Tuning a minibinder against a hemerythrin-like protein

The target is a hemerythrin-like domain-containing protein from Actinomycetes, and the sequence shown may be just one domain of it. The site is a helical surface that mixes charged, polar and nonpolar side chains.

Target sequence: MAWSNELRRVHDRLREALTVTQQALADGEPAEPATRELLLFCHGFCAALTAHHEGEDLGLFPAIAEQYPELRETLYYLRQDHSMMAHLLTGLQAAVARAAPPAELARHLEGLAAIMESHFRYEERQLLTVLKTLSLDTHPEIVGPL

Starting design, an 83-residue minibinder: SKKEKKKIFLEKKEKFYELAEEFTKSKSSEVKKELKELLSLALDDQVVNFVISFFSNIEEYSKEFIFLLILRIERDFKFKFFN

In silico complex, binder last:
């Protein structure tokens, strides 16, 4: 299995999940409490993005750092991006817990979307070639559940 | 040269801090325009818009997040002006 294909696939699924969630929020009543369906979309996206980054931080990135020590600084920057998005996800998750209106949920997603897409492009540019050759002695959850 | 690229990077970094501080204090539309133009040299439009919104509402963010975002902006400038 080429791990470069798995990373692209997971990123594309997360891009799709974000787009679907943003569209669903745009169709909702902007000032009324979000419906259970909209809250589930937001929650599912938060859980999926979190799991993806945890899989990278705990599995994929350590494996890359072992075989490619020259990428350790790049991986440090990528983990900083994960921390920044975790802070933004905390704000969205709190709004979900309050059943905030779709307009408020959408504002949380706008900042997260900008940072996530910029991060995915940087990560793909830096890592996809390496992932074509990476040894697969690592655990199967290295890039997360999607 | 590498020395010239470092000088340019440091000049843009200093200008960023000056404009960000001034915009945070004044919320001036002219400072906002200057800050957006500077950020656009290294950042995508969506990220620029988020950064502007961030400085407009900086009190809503933790010190840890502020630090992380500043490091990210510096990273993007470093790559732009050293490459």
């Amino acid at each position: 299995m080429a791990w470069s294909n798995e990373l692209r696939r997971v990123h594309d699924r997360l891009r799709e999940a974000l787009t679907v969630t943003q569209q669903a929020l745009a169709d909702g009543e902007p000032a009324e409490p979000a419906t259970r369906e909209l809250l589930l979309f937001c929650h599912g996206f938060c859980a999926a993005l979190t799991a993806h980054h945890e899989g990278e931080d705990l599995g994929l990135f350590p494996a890359i750092a072992e075989q490619y020590p020259e990428l350790r600084e790049t991986l440090y920057y990528l983990r900083q991006d994960h921390s920044m998005m975790a802070h933004l996800l905390t704000g969205l998750q709190a709004a979900v817990a309050r059943a905030a209106p779709p307009a408020e949920l959408a504002r949380h997603l706008e900042g997260l979307a900008a940072i996530m897409e910029s991060h995915f492009r940087y990560e793909e540019r830096q890592l996809l070639t390496v992932l074509k050759t990476l040894s697969l002695d690592t655990h199967p959850e290295i890039v997360g559940p999607l | 040269s590498k020395k010239e690229k470092k000088k340019i990077f440091l000049e843009k970094k200093e200008k960023f801090y000056e404009l960000a501080e001034e915009f945070t204090k004044s919320k001036s539309s002219e400072v906002k325009k200057e800050l957006k133009e500077l950020l656009s040299l290294a950042l995508d439009d969506q990220v620029v818009n988020f950064v502007i919104s961030f400085f407009s509402n900086i009190e809503e963010y933790s010190k840890e997040f502020i630090f992380l975002l500043i490091l990210r902006i510096e990273r993007d400038f470093k790559f732009k002006f050293f490459n």

All structures and binding effects here are predicted by a model, and none is an experimental finding. Every mutation is in the binder. Each candidate is built on and compared with the current lead, which at first is the starting design.

What happens when Gln46, in the third helix, is changed to Arg?

Result: The candidate outperforms the starting design in silico and becomes the current lead. Gln46 rests against the target's Ala114. Arg keeps that contact, extends to Ala113 and forms a salt bridge with target Glu110, so its length and positive charge both seem useful.

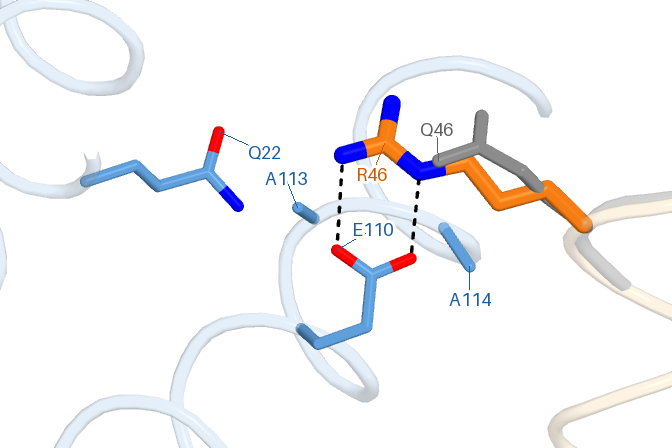
Gln46 to Arg near target Glu110, Ala113 and Ala114, with the old side chain gray, the new one orange and target residues blue. Throughout, dashed lines are the polar contacts of just the one model drawn; some don't hold up in repeat predictions, and the text doesn't count them.

How does Arg46 to Asn fare together with Phe65 to Ile, in the fourth helix?

Result: The modelled interface deteriorates sharply. The short, neutral Asn gives up target Glu110 and Ala113 and only grazes Ala114. Phe65 touches target Met84, His87 and Leu88, whereas Ile reaches just His87. Either mutation could be responsible, and neither is kept.

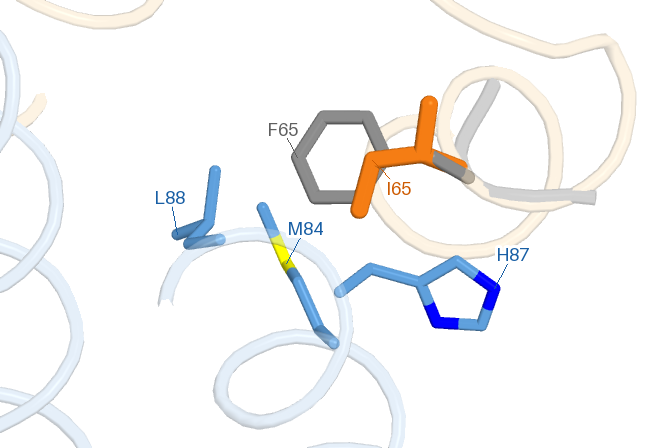
Phe65 to Ile beside target Met84, His87 and Leu88.

What follows from Val47 to Asn combined with Arg75 to Met?

Result: This pair is far less likely to bind, by the model, which cannot place it reliably. In the lead, Val47 lies against target Ala114. Arg75 forms a salt bridge with target Asp81, hydrogen-bonds to the Tyr77 backbone and leans on Tyr77 and Tyr122. Met cannot supply those polar bonds, and Asn makes a nonpolar position polar, but their effects cannot be separated.

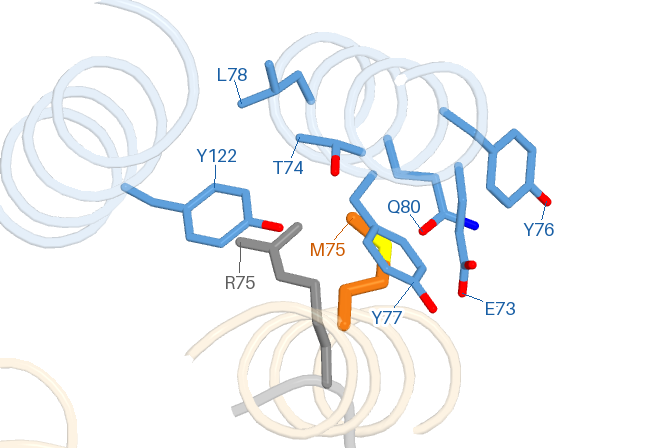
Arg75 to Met, overlaid on the lead's pose, near target Tyr77, Gln80 and Tyr122.

What does Glu64 to Val do in the fourth helix?

Result: It scores far below the current lead. Glu64 only brushes the target's His87, and Val sits more closely against it, so the contacts do not explain the drop. Losing the negative charge may matter.

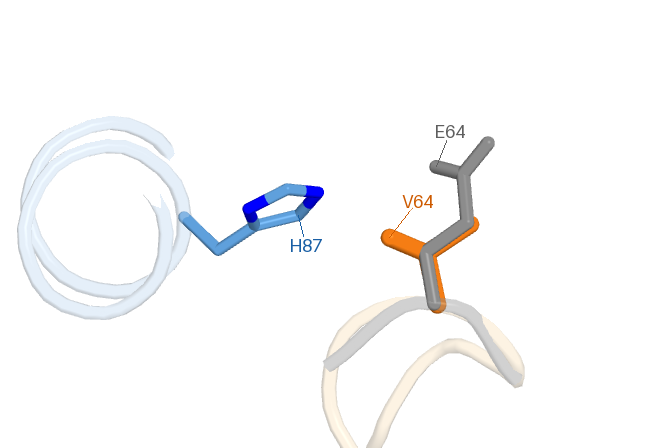
Glu64 to Val next to target His87.

How does the model respond to Leu68 to Glu?

Result: The candidate is a much poorer predicted binder, with no dependable placement on the target. Leu68 lies across target Gln80, Ser83 and Met84. A carboxylate there would probably shed water without gaining a positive partner.

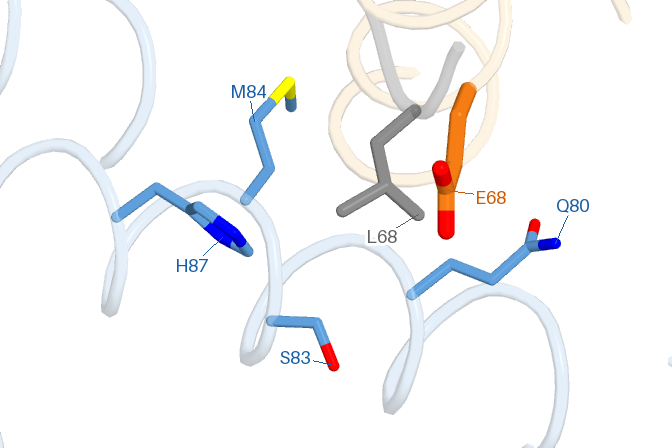
Leu68 to Glu, laid onto the lead's pose, with target Gln80, Ser83, Met84 and His87.

What comes of Arg75 to Ile along with Phe79 to Asp?

Result: The pair underperforms badly in silico. Ile75 still touches target Tyr77 and Tyr122 but loses the Asp81 salt bridge and the backbone hydrogen bond. Binder Arg72 also loses its hydrogen bond to target Ser118. Asp79 forms a salt bridge with target Arg125, which Phe79 merely leans on, but this apparently does not offset the losses.

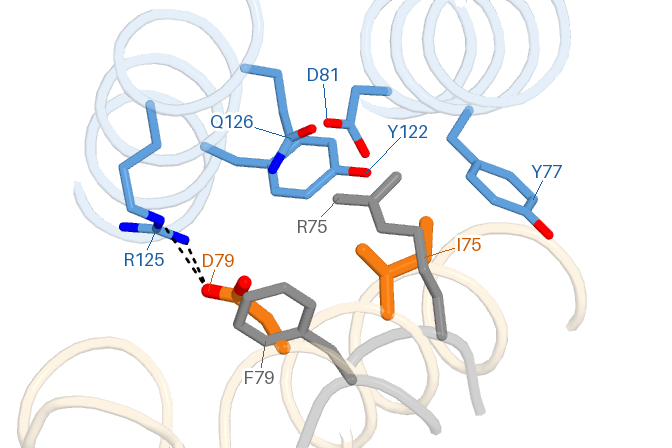
Arg75 to Ile and Phe79 to Asp among target Tyr77, Asp81, Tyr122 and Arg125.

What is the effect of Phe65 to Ala?

Result: The modelled interface improves, and this becomes the current lead. Ala keeps target His87 and gives up Met84 and Leu88. Elsewhere, binder Phe50 gains target Met84, and binder Phe79 trades target Arg125 for Tyr77. Binder Leu68 and Arg72 lose touch with target Gln80 and Met84, respectively. Removing the ring may let the helices settle differently, although the contacts alone show no clear net gain.

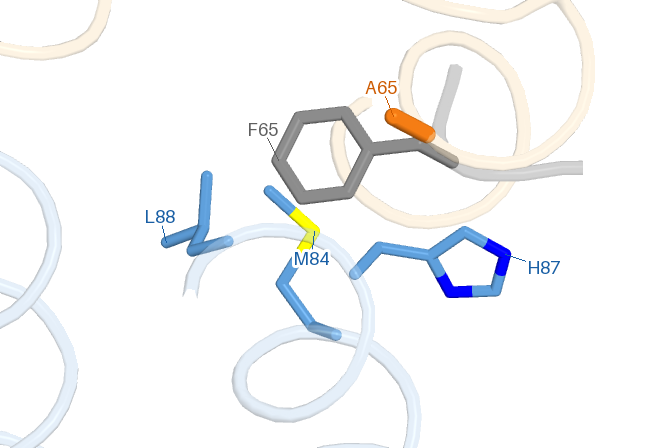
Phe65 to Ala facing target Met84, His87 and Leu88.

What about Asn57 to His, in the loop between the third and fourth helices?

Result: The candidate scores far below the lead, and its position on the target is uncertain. Asn57 has no lasting target contact, so no lost interaction accounts for this. Asn can adopt backbone angles that most residues find difficult, and it may help shape the loop.

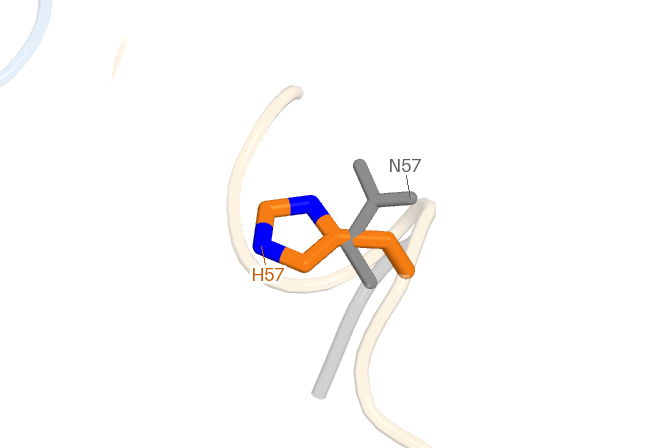
Asn57 to His, overlaid on the lead's pose, with no target residue close enough to draw.

How does Glu64 to Lys compare?

Result: It is a poorer predicted binder. Glu64 now rests against target His87, while Lys makes no consistent contact. Both Val and Lys remove the carboxylate and both fall short, which suggests that an acidic residue suits this spot.

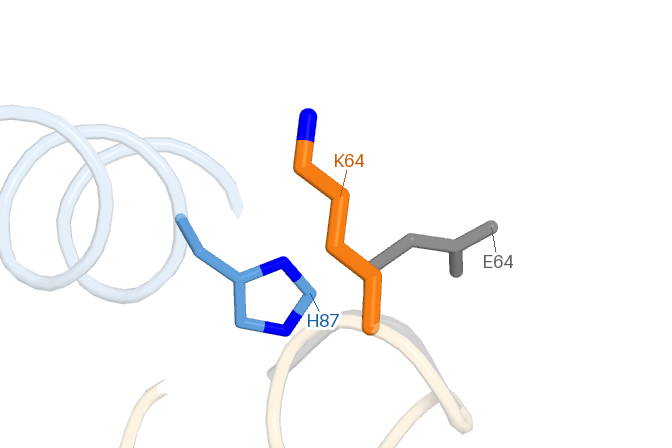
Glu64 to Lys beside target His87.

What happens with Phe50 to Trp, in the third helix?

Result: By the model, it is much less likely to bind, and no trustworthy complex emerges. Phe50 nestles among target Met84, Leu88, Gly111 and Ile115. Trp is also aromatic, but its double ring is probably too large for this nonpolar hollow.

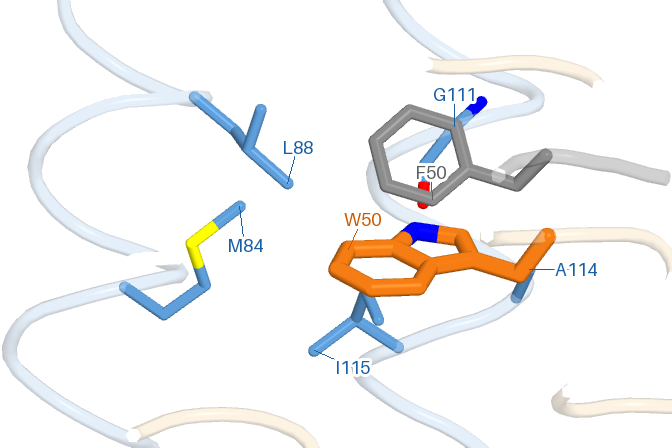
Phe50 to Trp, placed on the lead's pose, among target Met84, Leu88, Gly111 and Ile115.

Where does Asp44 to Lys, in the loop before the third helix, leave the design?

Result: It underperforms the lead by a wide margin in silico and cannot be positioned with confidence. Asp44 forms a salt bridge with target Arg121. Lys cannot make that bridge and would probably be repelled.

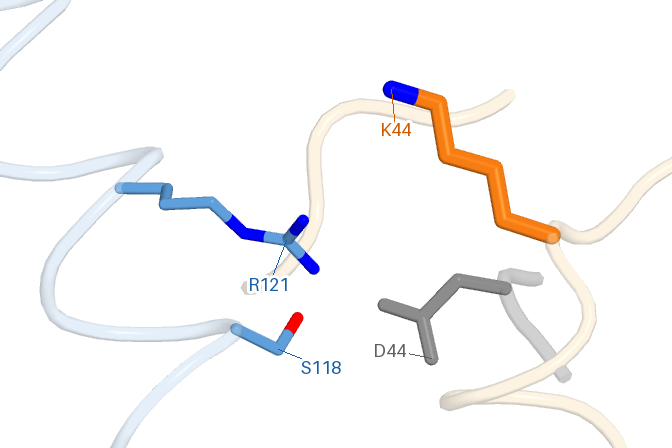
Asp44 to Lys, overlaid on the lead's pose, near target Ser118 and Arg121.

How do Leu71 to Gln and Phe79 to Ile fare together in the fourth helix?

Result: The pair scores above the current lead and replaces it. Gln71 skims target Gln80, just as Leu does. Ile79 keeps target Tyr122 but gives up Tyr77, and binder Lys78 gains a salt bridge with target Glu73. That bridge may explain the gain, though neither mutation can be credited alone.

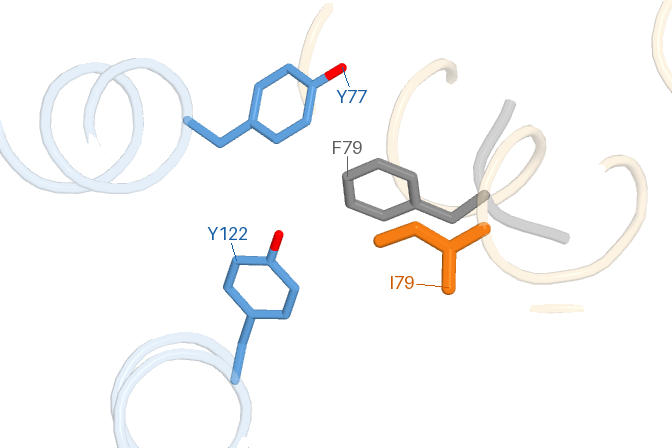
Phe79 to Ile next to target Tyr77 and Tyr122.

What does Val47 to Thr change?

Result: The modelled interface deteriorates. Val47 sits against target Ala114, whereas Thr only brushes Ala114 and Ser118. The two side chains are similar in shape, so trading a methyl for a hydroxyl probably weakens a small nonpolar contact.

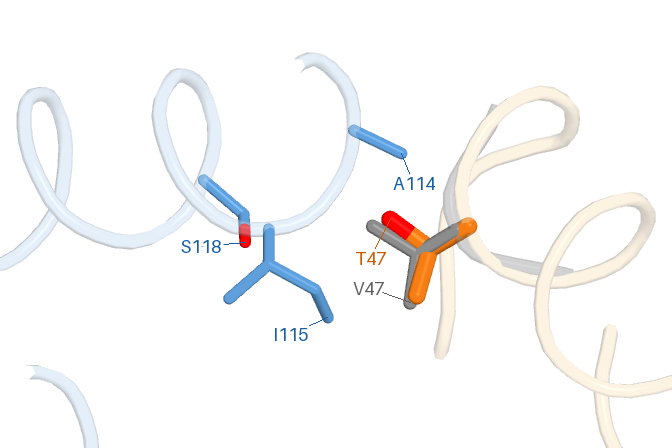
Val47 to Thr near target Ala114, Ile115 and Ser118.

What follows when Asn57 to His is paired with Leu69 to Ile?

Result: This is a far poorer predicted binder, without a credible placement. In the lead, Leu69 touches target Met84, and the differently branched Ile could disturb that fit. However, His57 alone produced a similar drop earlier, so little can be concluded about Ile69.

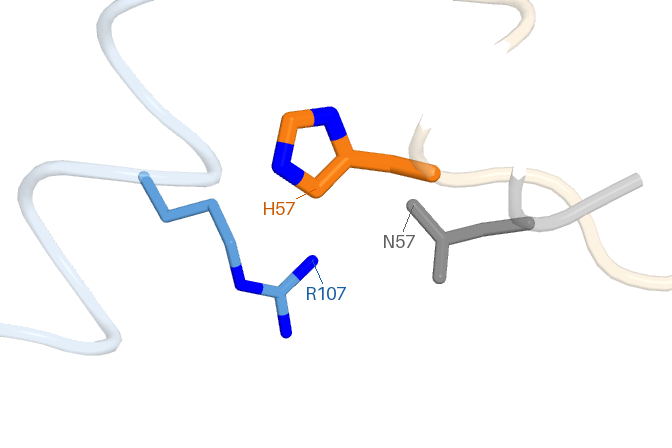
Asn57 to His, laid onto the lead's pose, near target Arg107.

And Ser26 to Thr, in the first helix, together with Asn57 to His?

Result: The candidate scores far below the lead, and the model is unsure where it sits. Neither original residue holds a steady contact with the target. His57 is the likelier cause, given its effect alone, and the influence of Thr26 remains unknown.

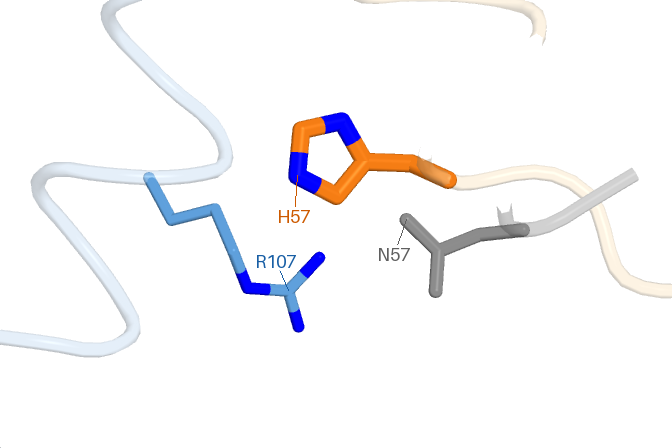
Asn57 to His in an overlay on the lead's pose, with target Arg107.

What is the outcome of Asp44 to Gly?

Result: The modelled interface deteriorates greatly. The salt bridge to target Arg121 disappears and the binder shifts, with its Arg46 losing target Glu110, Ala113 and Ala114. Binder Phe54 and Asn57 pick up target Leu88 and His108, respectively, evidently too little to compensate. Since Gly and Lys both do poorly, Asp44 seems to anchor this side of the interface.

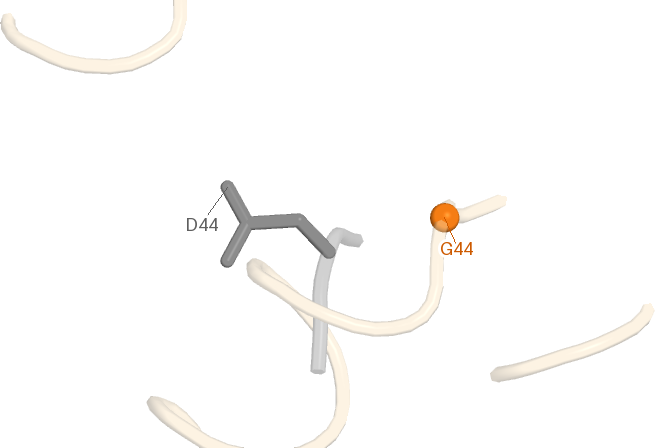
Asp44 to Gly, with the old binder laid onto the new pose and no target residue close enough to draw.

How does Phe54 to Ala, in the third helix, combine with Asn57 to His?

Result: The pair underperforms heavily in silico. Ala54 loses the ring's contact with target Met84, and His57 makes no stable contact. The binder moves, parting its Asp44, Phe50 and Ala65 from target Arg121, Met84 and His87, respectively. With His57 present, the cost of Ala54 itself is unclear.

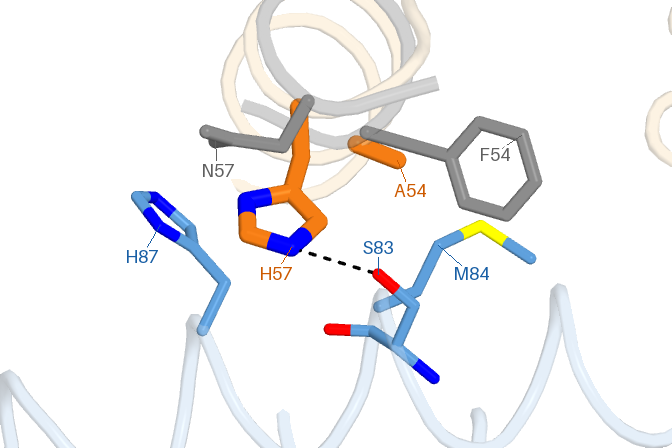
Phe54 to Ala and Asn57 to His, with the old binder laid onto the new pose, near target Ser83, Met84 and His87.

What results from Leu68 to Ser?

Result: The candidate is far less likely to bind, by the model. Ser gains a hydrogen bond to target Gln80 and still touches Met84, but loses Ser83. Together with the Glu candidate, this suggests that the position needs nonpolar bulk, which a hydrogen bond does not replace.

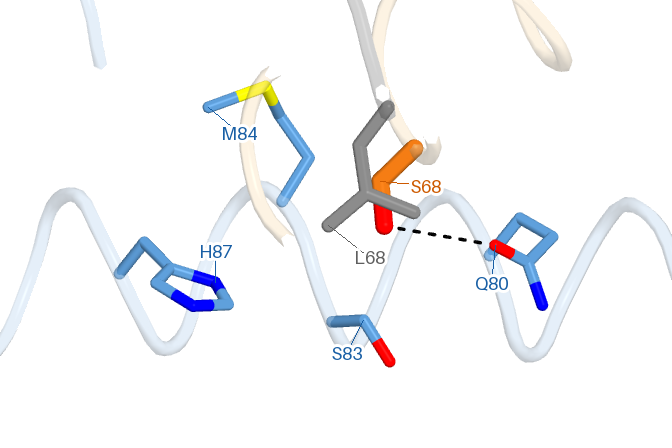
Leu68 to Ser beside target Gln80, Ser83, Met84 and His87.

The best design carries Gln46 to Arg, Phe65 to Ala, Leu71 to Gln and Phe79 to Ile. It is a far better predicted binder than the starting design, and the model is confident of its interface.

Final design: SKKEKKKIFLEKKEKFYELAEEFTKSKSSEVKKELKELLSLALDDRVVNFVISFFSNIEEYSKEAIFLLIQRIERDFKIKFFN

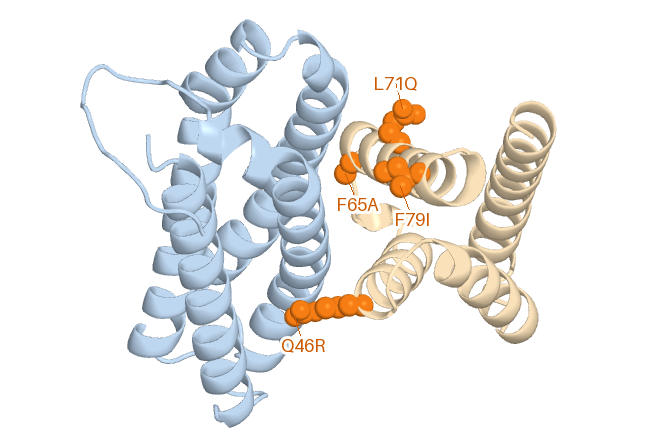
The final complex, with the target pale blue, the binder pale orange and side chains that differ from the start as orange spheres.

For this target, the predictions favor a nonpolar center around its Met84, covered by binder Phe50, Phe54, Leu68 and Leu69, with binder Val47 against target Ala114. Size appears to matter: Phe is preferred to Trp at binder position 50, and Ala to Phe at 65. At the far end of the fourth helix, Ile79 is enough to keep contact with target Tyr122.

Around that center, the predictions favor complementary charges. Binder Asp44 pairs with target Arg121, binder Arg46 with target Glu110, binder Arg72 and Arg75 with target Asp81, and binder Lys78 with target Glu73. The evidence is clearest for Asp44 and Arg46, since Arg75 is only changed alongside other mutations and Arg72 and Lys78 are never changed. Binder Glu64 is also preferred beside target His87.

In the binder, the predictions argue against polar side chains at 47 and 68, extra bulk at 50, removing the acid at 44 or 64, and His in place of Asn57, even though that Asn makes no steady contact with the target.